Supplementary note: stepwise substitution of a nanobody against a HicB family protein

The target is a bacterial HicB family protein, and the chosen site poses a mixed chemical problem. One strand offers a threonine, a phenylalanine and a tyrosine together with backbone groups that can hydrogen bond. Beside it lie a small greasy patch and a helix rich in glutamate. A binder must therefore satisfy polar backbone, cover aromatic and aliphatic surface, and cope with negative charge, all within one footprint. HicB proteins are best known as the antitoxin partners of HicA toxins. All structures here are computer models, and every binding outcome is a prediction computed from those models, not a measurement; whether any of these designs binds in reality is unknown.

Target sequence: MNTMEYKEYVAKIEYDPEIKLFCGTVINATPNTFYGASVDELEKELANTIEEYFKFCSEKGLKPKKPEVQSVRS
Starting nanobody sequence: QVQLVESGGGLVQAGGSLRLSCAASGFIFAFNAMYWYRQAPGKEREWVAAINAFGTKTEYADSVKGRFTISRDNAKNTVYLQMNSLKPEDTAVYYCYVRLDGKYWGQGTQVTVSA

Predicted structure:
């Protein structure tokens, strides 16, 4: 299982052979997608993605969507 | 429905420039990384460039570094590829791409670079 977490937002990590980079997709809230060449880069990109999402919501007067617990069998 | 529509391709002499555009709809453009690919006749599709959702990070294939620039305008839901110093080897159909719950491709725009 290839996942990362930032402030309870969980991203699934998949290698994309066509781009030859790892791609991340937030799966327990509104999708945000990012990419990176290493685990360290992906962790930075996830954090940046979620912080920019918070900034976007604040600028629009919206509350960020709360991350939900992911269930394999729900 | 997710739609990606590329434009700006054409015929240009080596050393010339073109700017490609990709108009996006059917998803929240500002939350998602965007990509350019290309495919020459008889060759596998290859990645060209990527830009993160906020336009703060870019990546390029080695073959285009220093010549191509990816950019985006989130107010217009558009991603761009500025192609400078074009070479005959850059001749291909250029595709816009986004990864969401699935993989979504535009129909492509032809770029032809003559010697």
């Amino acid at each position: 299982m290839n996942t990362m977490e930032y402030k309870e937002y969980v991203a699934k990590i998949e290698y994309d052979p066509e781009i030859k980079l790892f791609c991340g997709t937030v799966i327990n809230a509104t999708p945000n997608t990012f990419y990176g060449a290493s685990v360290d880069e992906l962790e930075k990109e996830l954090a940046n993605t979620i912080e920019e999402y918070f900034k976007f919501c604040s600028e629009k007067g919206l509350k960020p969507k709360k991350p939900e617990v992911q269930s394999v069998r729900s | 429905q997710v739609q990606l529509v590329e434009s700006g391709g054409g015929l240009v002499q080596a050393g010339g420039s073109l700017r490609l555009s990709c108009a996006a709809s059917g998803f929240i453009f500002a939350f998602n990384a965007m990509y350019w690919y290309r495919q020459a006749p008889g060759k596998e599709r290859e990645w060209v460039a990527a830009i993160n959702a906020f336009g703060t990070k870019t990546e390029y294939a080695d073959s285009v570094k220093g010549r191509f620039t990816i950019s985006r305008d989130n107010a217009k839901n558009t991603v761009y590829l500025q192609m400078n110093s074009l070479k005959p080897e850059d001749t291909a159909v250029y595709y816009c791409y986004v990864r969401l719950d699935g993989k979504y491709w535009g129909q492509g725009t032809q770029v032809t670079v003559s010697a």

Residues are numbered sequentially along each chain, not by an antibody numbering scheme. In the starting model, CDR1 of the binder runs along target Thr33, with binder Phe31 reaching target Tyr53 and Phe56. CDR2 gathers around target Tyr35, where binder Ala50, Asn52 and Lys57 all make backbone hydrogen bonds. Lys57 also pairs with target Glu41, and in CDR3 binder Arg99 pairs with target Glu14. Each step below is compared with the best design so far, which at the outset is this starting nanobody.

The first step is a substitution in CDR2, alanine 50 to leucine. The new design is expected to be a stronger binder, and it becomes the best design so far. Ala50 touches target Tyr35 with a small methyl group and also makes a backbone hydrogen bond to it. Leu50 loses that hydrogen bond but still packs against the tyrosine, while binder Trp47 gains contact with target Glu18. A likely reason is that the larger aliphatic side chain covers more of the aromatic surface.

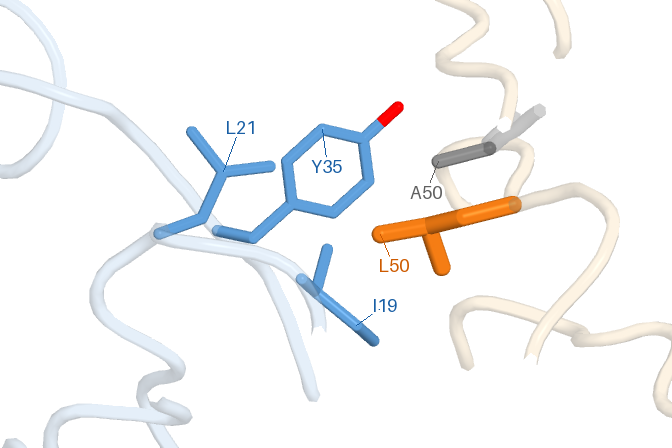
Close-up of alanine 50 to leucine, with the old side chain in gray, the new one in orange and target residues Ile19, Leu21 and Tyr35 in blue. Each close-up shows one of several predicted models, with close polar atoms joined by dashes; the discussion ignores those that don't recur across predictions.

The next step changes asparagine 52, also in CDR2, to histidine. Predicted binding is strongly reduced, and the substitution is not kept. Asn52 packs on target Tyr35 and bonds to it through its own backbone. His52 keeps the packing only, and the neighbouring binder Lys57 loses its backbone hydrogen bond to the same tyrosine. The bulkier ring probably disturbs how this stretch of CDR2 sits against the target strand.

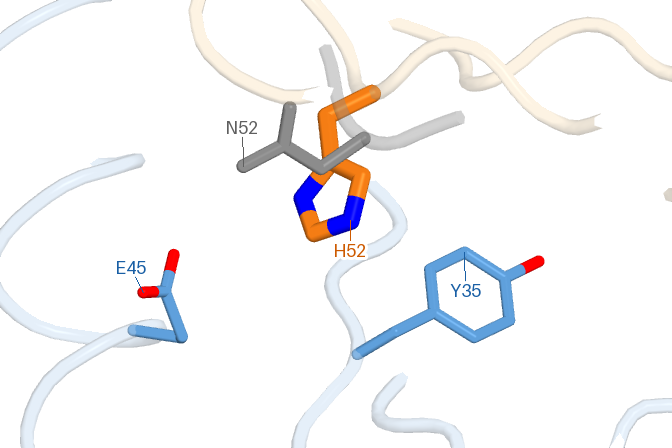
Close-up of asparagine 52 to histidine, with target residues Tyr35 and Glu45.

Lysine 57, near the end of CDR2, is then changed to serine. Predicted binding is essentially unchanged, so the best design so far stands. Lys57 forms salt bridges with target Glu41 and Glu45 and hydrogen bonds to target Tyr35. Ser57 gives up the charge pairs but keeps the backbone hydrogen bond and adds another to the tyrosine. It seems that a small polar residue can make up for the lost charge in the model.

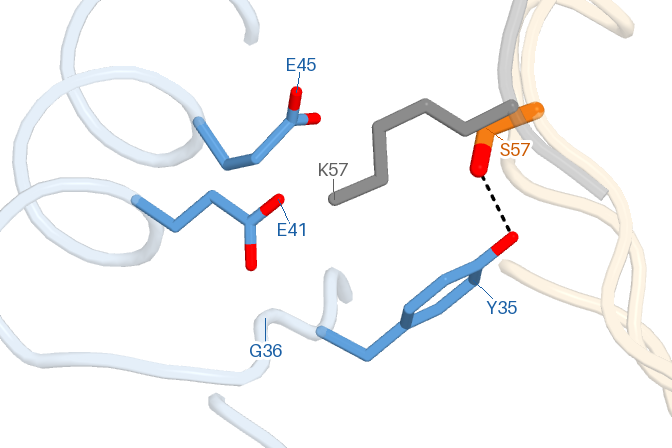
Close-up of lysine 57 to serine, with target residues Tyr35, Gly36, Glu41 and Glu45.

In the following step, isoleucine 51 in CDR2 becomes phenylalanine. The modelled interaction gets much weaker, and isoleucine is retained. Ile51 only grazes target Tyr35, and Phe51 has no lasting contact with the target at all. The damage appears around it: binder Ala33 no longer packs on target Tyr35, and binder Trp47 loses its contacts with target Glu18. The inference is that the larger ring does not fit here and unsettles its neighbours.

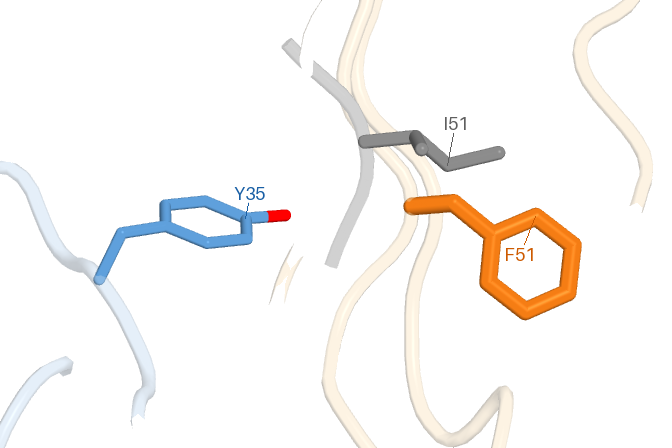
Close-up of isoleucine 51 to phenylalanine, with target residue Tyr35.

Arginine 99, in CDR3, is changed to leucine. The design is predicted to bind about as well as before, and the best design so far is not replaced. Arg99 makes a salt bridge with target Glu14, whereas Leu99 only brushes target Thr25 and Thr33. Losing an opposite charge might be expected to cost something, so this charge pair probably contributes little to the prediction.

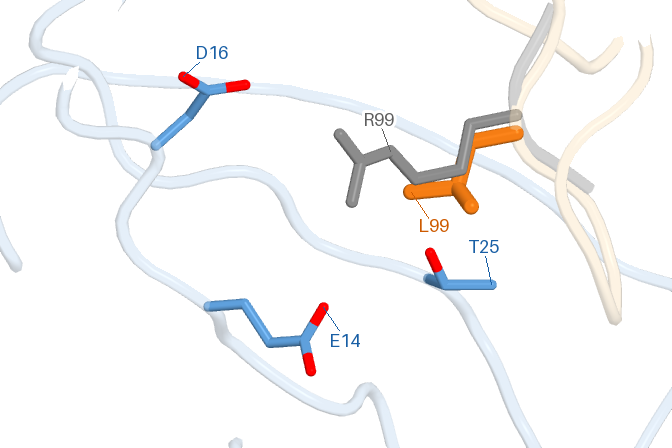
Close-up of arginine 99 to leucine, with target residues Glu14, Asp16 and Thr25.

Next comes asparagine 32 to leucine in CDR1. Predicted binding is again unchanged, and asparagine stays. The Asn32 side chain hydrogen bonds with target Thr33, including its backbone. Leu32 cannot do this and packs on the threonine instead. In this setting, aliphatic contact seems to offset the lost polar contact.

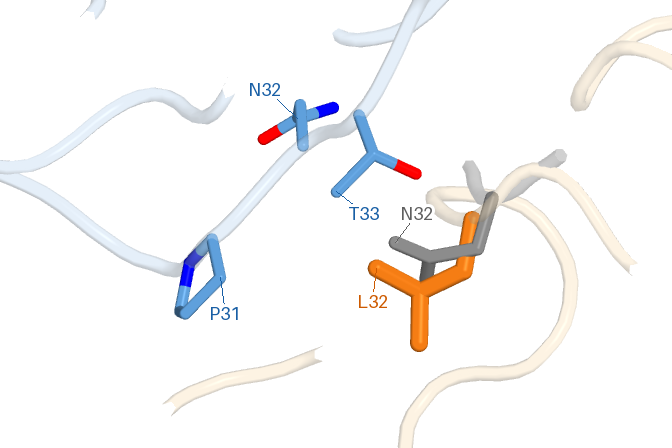
Close-up of asparagine 32 to leucine, with target residues Pro31, Asn32 and Thr33.

Two substitutions are then made together: alanine 53 to leucine in CDR2 and arginine 99 to lysine in CDR3. The pair is predicted to bind far worse and is dropped. Lys99 keeps the salt bridge with target Glu14, and Leu53 lightly touches target Thr33 and Thr49, where Ala53 reaches only Thr33. These contacts do not explain so large a loss, and the two effects cannot be separated.

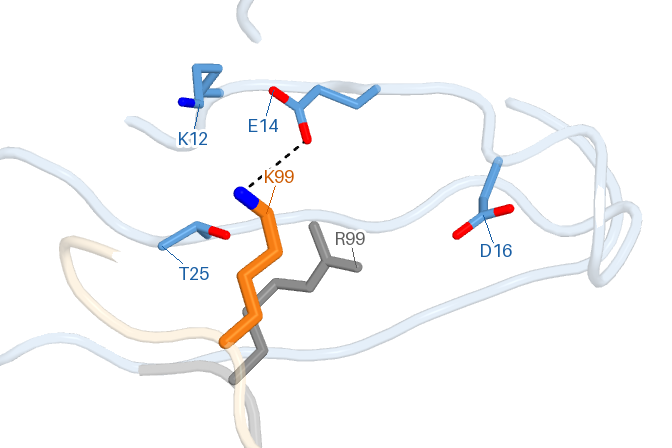
Close-up of arginine 99 to lysine, with target residues Lys12, Glu14, Asp16 and Thr25.

The next pair is tyrosine 35 to tryptophan in CDR1 and glutamate 59 to methionine in CDR2. Predicted binding is greatly reduced, and neither change is carried forward. Binder Tyr35 packs on target Ile19, but Trp35 makes only slight contact there and with target Cys23. Glu59 spans target Leu21 and Tyr35, while Met59 keeps only the leucine. Both positions thus lose contact, perhaps because the larger indole fits poorly, though neither substitution can be blamed alone.

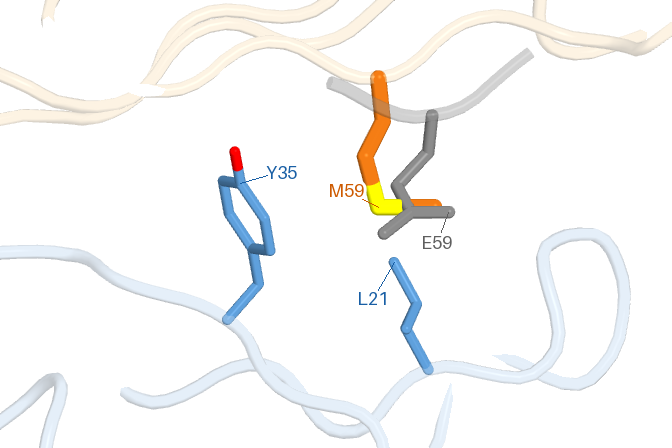
Close-up of glutamate 59 to methionine, with target residues Leu21 and Tyr35.

Alanine 30 to serine, in CDR1, is combined with lysine 57 to leucine, in CDR2. The result is expected to be a much weaker binder, and the best design so far is unchanged. Ala30 has no lasting contact with the target, whereas Lys57 holds target Tyr35, Glu41 and Glu45. The model of the new complex is too uncertain for its contacts to be read. Leucine cannot pair with the glutamates, which may matter, but the pair leaves the cause open.

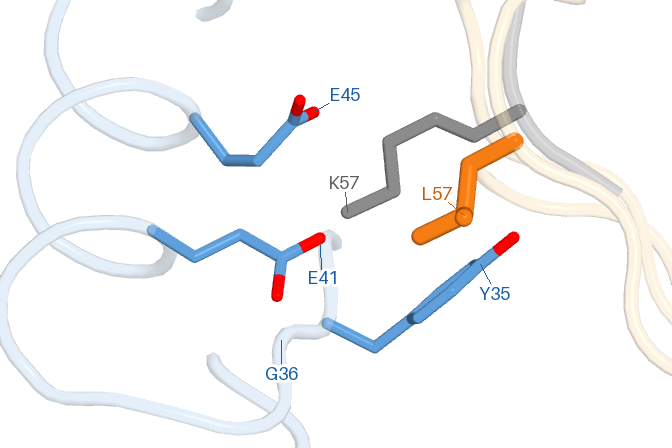
Close-up of lysine 57 to leucine, with target residues Tyr35, Gly36, Glu41 and Glu45.

Another pair joins alanine 33 to serine in CDR1 with lysine 57 to glycine in CDR2. The modelled interaction becomes far weaker, and both original residues remain. Ala33 bonds to target Thr33 through its backbone and packs on target Tyr35, next to the Lys57 contacts already described. Once more no reliable arrangement of the complex emerges. Glycine has no side chain to replace any lysine contact, a plausible part of the loss, but serine 33 was not tested separately.

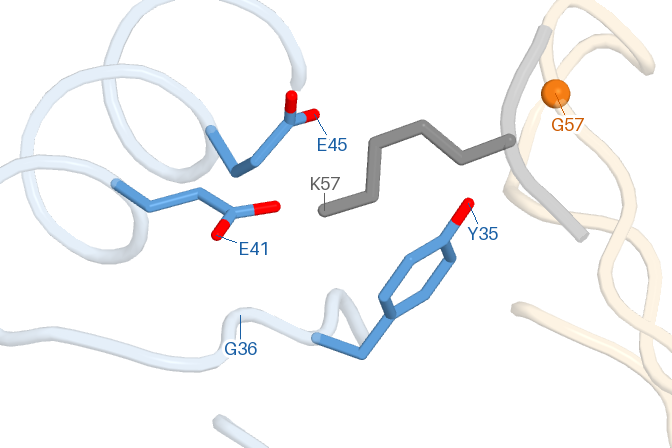
Close-up of lysine 57 to glycine, with target residues Tyr35, Gly36, Glu41 and Glu45.

Attention returns to CDR2 with leucine 50 to phenylalanine. Predicted binding falls sharply, and leucine is kept. Leu50 packs on target Tyr35; with Phe50, the model no longer places the two proteins together with any certainty, so there are no new contacts to compare. The aromatic ring is probably too large for a space that accepts leucine.

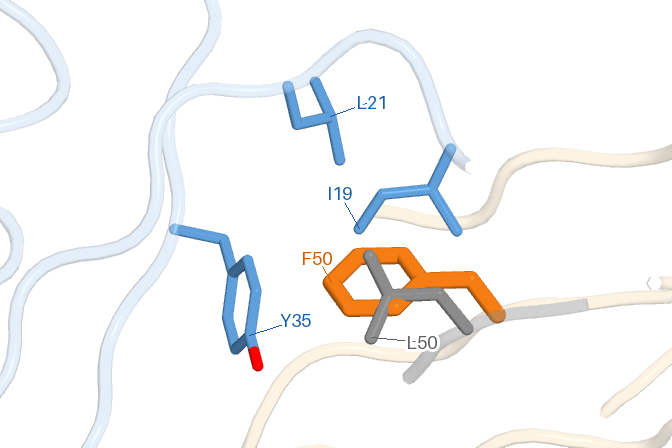
Close-up of leucine 50 to phenylalanine, with target residues Ile19, Leu21 and Tyr35.

Tyrosine 35 to asparagine in CDR1 is paired with isoleucine 51 to proline in CDR2. This design is predicted to bind much worse and is set aside. Asn35 gives up the tyrosine's packing on target Ile19 for a faint touch on target Tyr35, and Pro51 makes no lasting contact. Binder Phe31 also loses its backbone pairing with target Thr33. A small polar side chain cannot cover the isoleucine as tyrosine does, although proline may contribute to the loss as well.

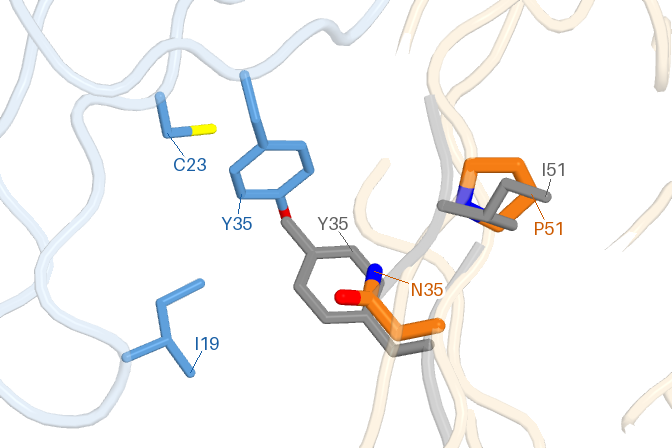
Close-up of tyrosine 35 to asparagine and isoleucine 51 to proline, with target residues Ile19, Cys23 and Tyr35.

The next two substitutions are tyrosine 35 to phenylalanine in CDR1 and asparagine 52 to arginine in CDR2. The combination is expected to be a far weaker binder, so the best design so far stays in place. Phe35 still packs on target Ile19 and adds target Tyr35. Arg52 gains a salt bridge with target Glu41 but loses the asparagine's contacts with target Tyr35. The whole binder also shifts, and binder Phe31 and Asn32 lose their bonds to target Thr33. The new charge pair evidently does not compensate in the model, though the shared blame cannot be divided.

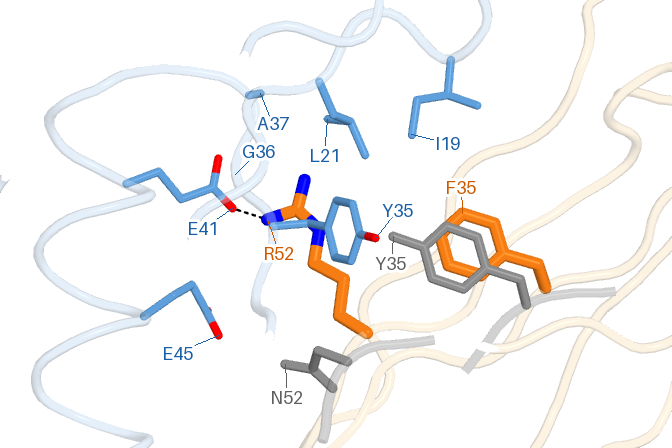
Close-up of tyrosine 35 to phenylalanine and asparagine 52 to arginine, with target residues Ile19, Leu21, Tyr35, Gly36, Ala37, Glu41 and Glu45.

In CDR2, alanine 53 to tryptophan and glutamate 59 to leucine are made together. Predicted binding is heavily reduced, and the pair is rejected. Trp53 gains broad contact with target Thr49, Glu52 and Tyr53, where Ala53 barely meets target Thr33. Leu59 keeps target Leu21 but gives up target Tyr35, and binder Trp47 loses its contacts with target Glu18. The added surface at position 53 does not offset losses elsewhere, and which substitution causes them is unresolved.

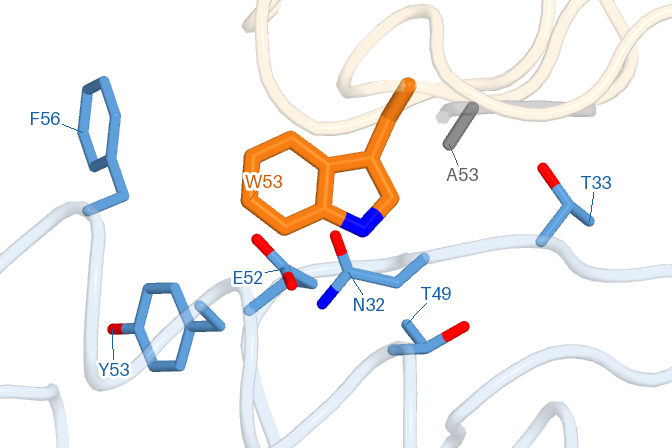
Close-up of alanine 53 to tryptophan, with target residues Asn32, Thr33, Thr49, Glu52, Tyr53 and Phe56.

Lysine 57 is now changed, on its own, to tyrosine. The modelled interaction gets much weaker, and lysine remains. Tyr57 packs on target Tyr35, Gly36, Glu41 and Glu45, but it has neither the salt bridges nor the hydrogen bonds of Lys57. Binder Phe31 and Asn32 also lose hydrogen bonds to target Thr33. A large neutral ring appears to be a poor substitute for lysine beside two glutamates.

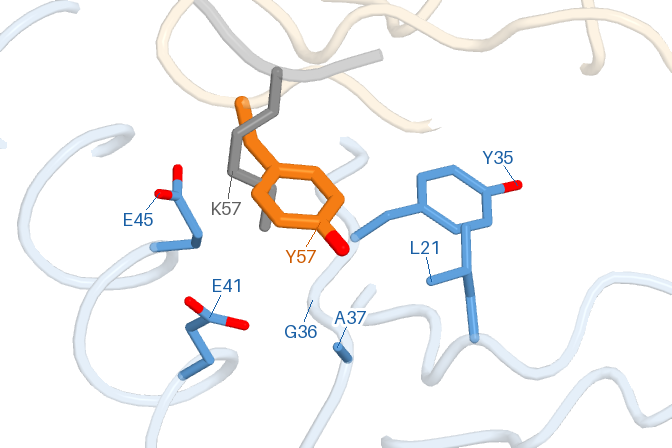
Close-up of lysine 57 to tyrosine, with target residues Leu21, Tyr35, Gly36, Ala37, Glu41 and Glu45.

The following step joins alanine 33 to isoleucine in CDR1 with isoleucine 51 to valine in CDR2. Predicted binding is improved, and both substitutions enter the best design so far. Ile33 keeps the backbone hydrogen bond to target Thr33 and extends the packing from target Tyr35 to Thr33 and Phe34. Val51, like Ile51 before it, contributes almost nothing directly. Binder Lys57 does lose its backbone hydrogen bond to target Tyr35. The larger aliphatic surface at position 33 is the likelier source of the gain, but the pair does not prove it.

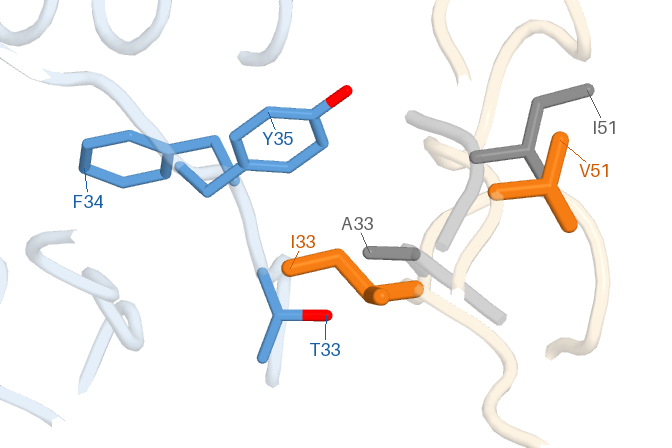
Close-up of alanine 33 to isoleucine and isoleucine 51 to valine, with target residues Thr33, Phe34 and Tyr35.

Isoleucine 33 is next replaced by tryptophan. The design is predicted to bind far worse, and isoleucine is retained. Ile33 lies against target Thr33, Phe34 and Tyr35; with Trp33, the binder can no longer be positioned reliably in the model. Tryptophan is probably too bulky for this close contact with the strand.

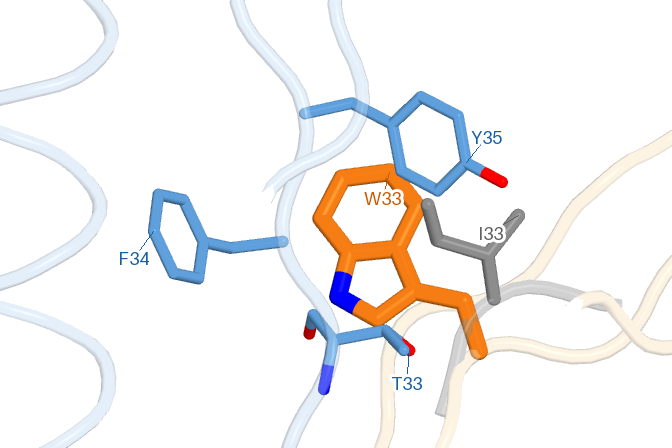
Close-up of isoleucine 33 to tryptophan, with target residues Thr33, Phe34 and Tyr35.

Asparagine 32 to leucine, in CDR1, is then tried alongside glutamate 59 to tryptophan, in CDR2. Predicted binding drops severely, and the best design so far does not change. Leu32 loses the asparagine's hydrogen bonds to target Pro31 and Thr33 and finds no lasting contact. Trp59 still packs on target Leu21 and Tyr35 but lacks the hydrogen bond that Glu59 makes to that tyrosine. Since leucine 32 alone was neutral in an earlier background, tryptophan 59 is the natural suspect, but that remains an inference.

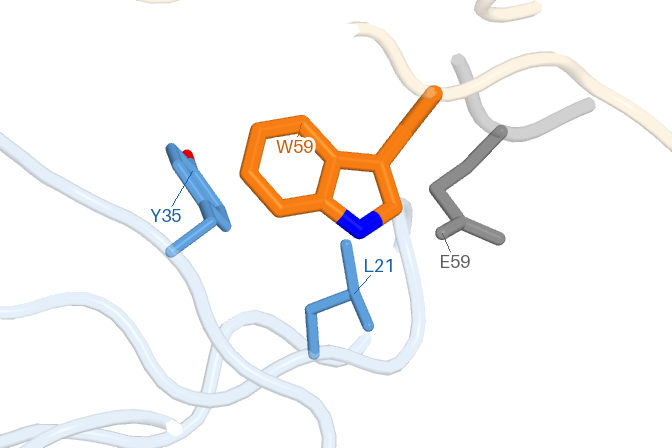
Close-up of glutamate 59 to tryptophan, with target residues Leu21 and Tyr35.

Asparagine 32 to histidine in CDR1 is combined with leucine 100 to isoleucine in CDR3. The new design is expected to be a stronger binder, and it replaces the best design so far. His32 keeps a hydrogen bond to target Thr33 and adds packing on target Pro31 and Asn32. Ile100, like Leu100, only skims the target. Binder Lys57 also regains its backbone hydrogen bond to target Tyr35. Histidine can offer both polarity and ring surface, which may account for the gain, though isoleucine 100 cannot be excluded.

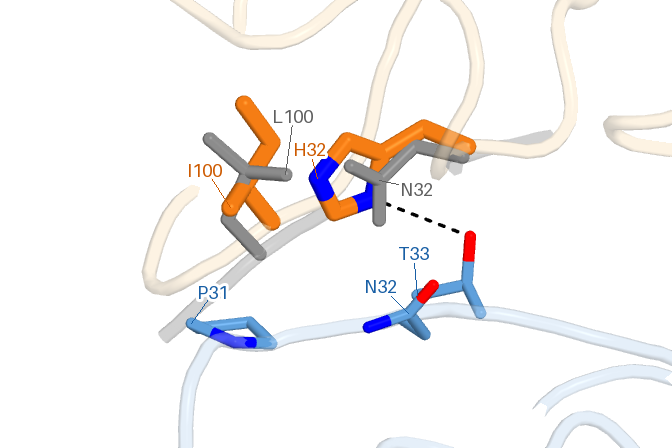
Close-up of asparagine 32 to histidine and leucine 100 to isoleucine, with target residues Pro31, Asn32 and Thr33.

No further substitutions follow, so this last design is the best overall. It differs from the start by histidine 32, isoleucine 33, leucine 50, valine 51 and isoleucine 100, and its predicted binding is far stronger than that of the starting nanobody.

Final nanobody sequence: QVQLVESGGGLVQAGGSLRLSCAASGFIFAFHIMYWYRQAPGKEREWVALVNAFGTKTEYADSVKGRFTISRDNAKNTVYLQMNSLKPEDTAVYYCYVRIDGKYWGQGTQVTVSA

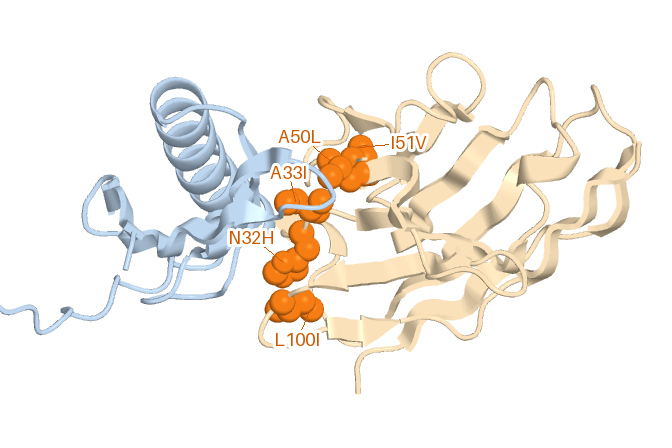
The whole final complex, with the target in pale blue, the binder in pale orange and the side chains that differ from the start as orange spheres.

Taken together, the predictions favor a binder that follows the target strand from Thr33 to Tyr35 closely and fills the space beside it with aliphatic groups of moderate size. Position 50 favors leucine over both alanine and phenylalanine. Position 33 appears to favor isoleucine, with the caution that it arrived together with valine 51; tryptophan there is strongly disfavored. Position 51 hardly touches the target, yet phenylalanine is costly, so a compact aliphatic residue is the safer choice.

The polar positions ask for more care. At position 32, a side chain that both hydrogen bonds to target Thr33 and packs nearby looks best, although histidine was tested only with isoleucine 100, and leucine alone was neutral. Asparagine 52 is best left in place, since histidine is harmful and arginine fails in company. At position 57, lysine suits target Glu41 and Glu45, and serine is tolerated, but tyrosine is not; leucine and glycine fail only within pairs.

Tyrosine 35 and glutamate 59 of the binder are also best kept, because every design that replaces either is predicted to bind far worse, though always with a second change present. The same doubt covers larger residues at position 53. At position 99, the salt bridge to target Glu14 seems dispensable, since leucine is neutral. What the predictions disfavor most clearly is an oversized aromatic ring at position 33, 50, 51 or 57, and new contacts bought by disturbing the backbone hydrogen bonds to target Thr33 and Tyr35 rarely appear to repay their cost.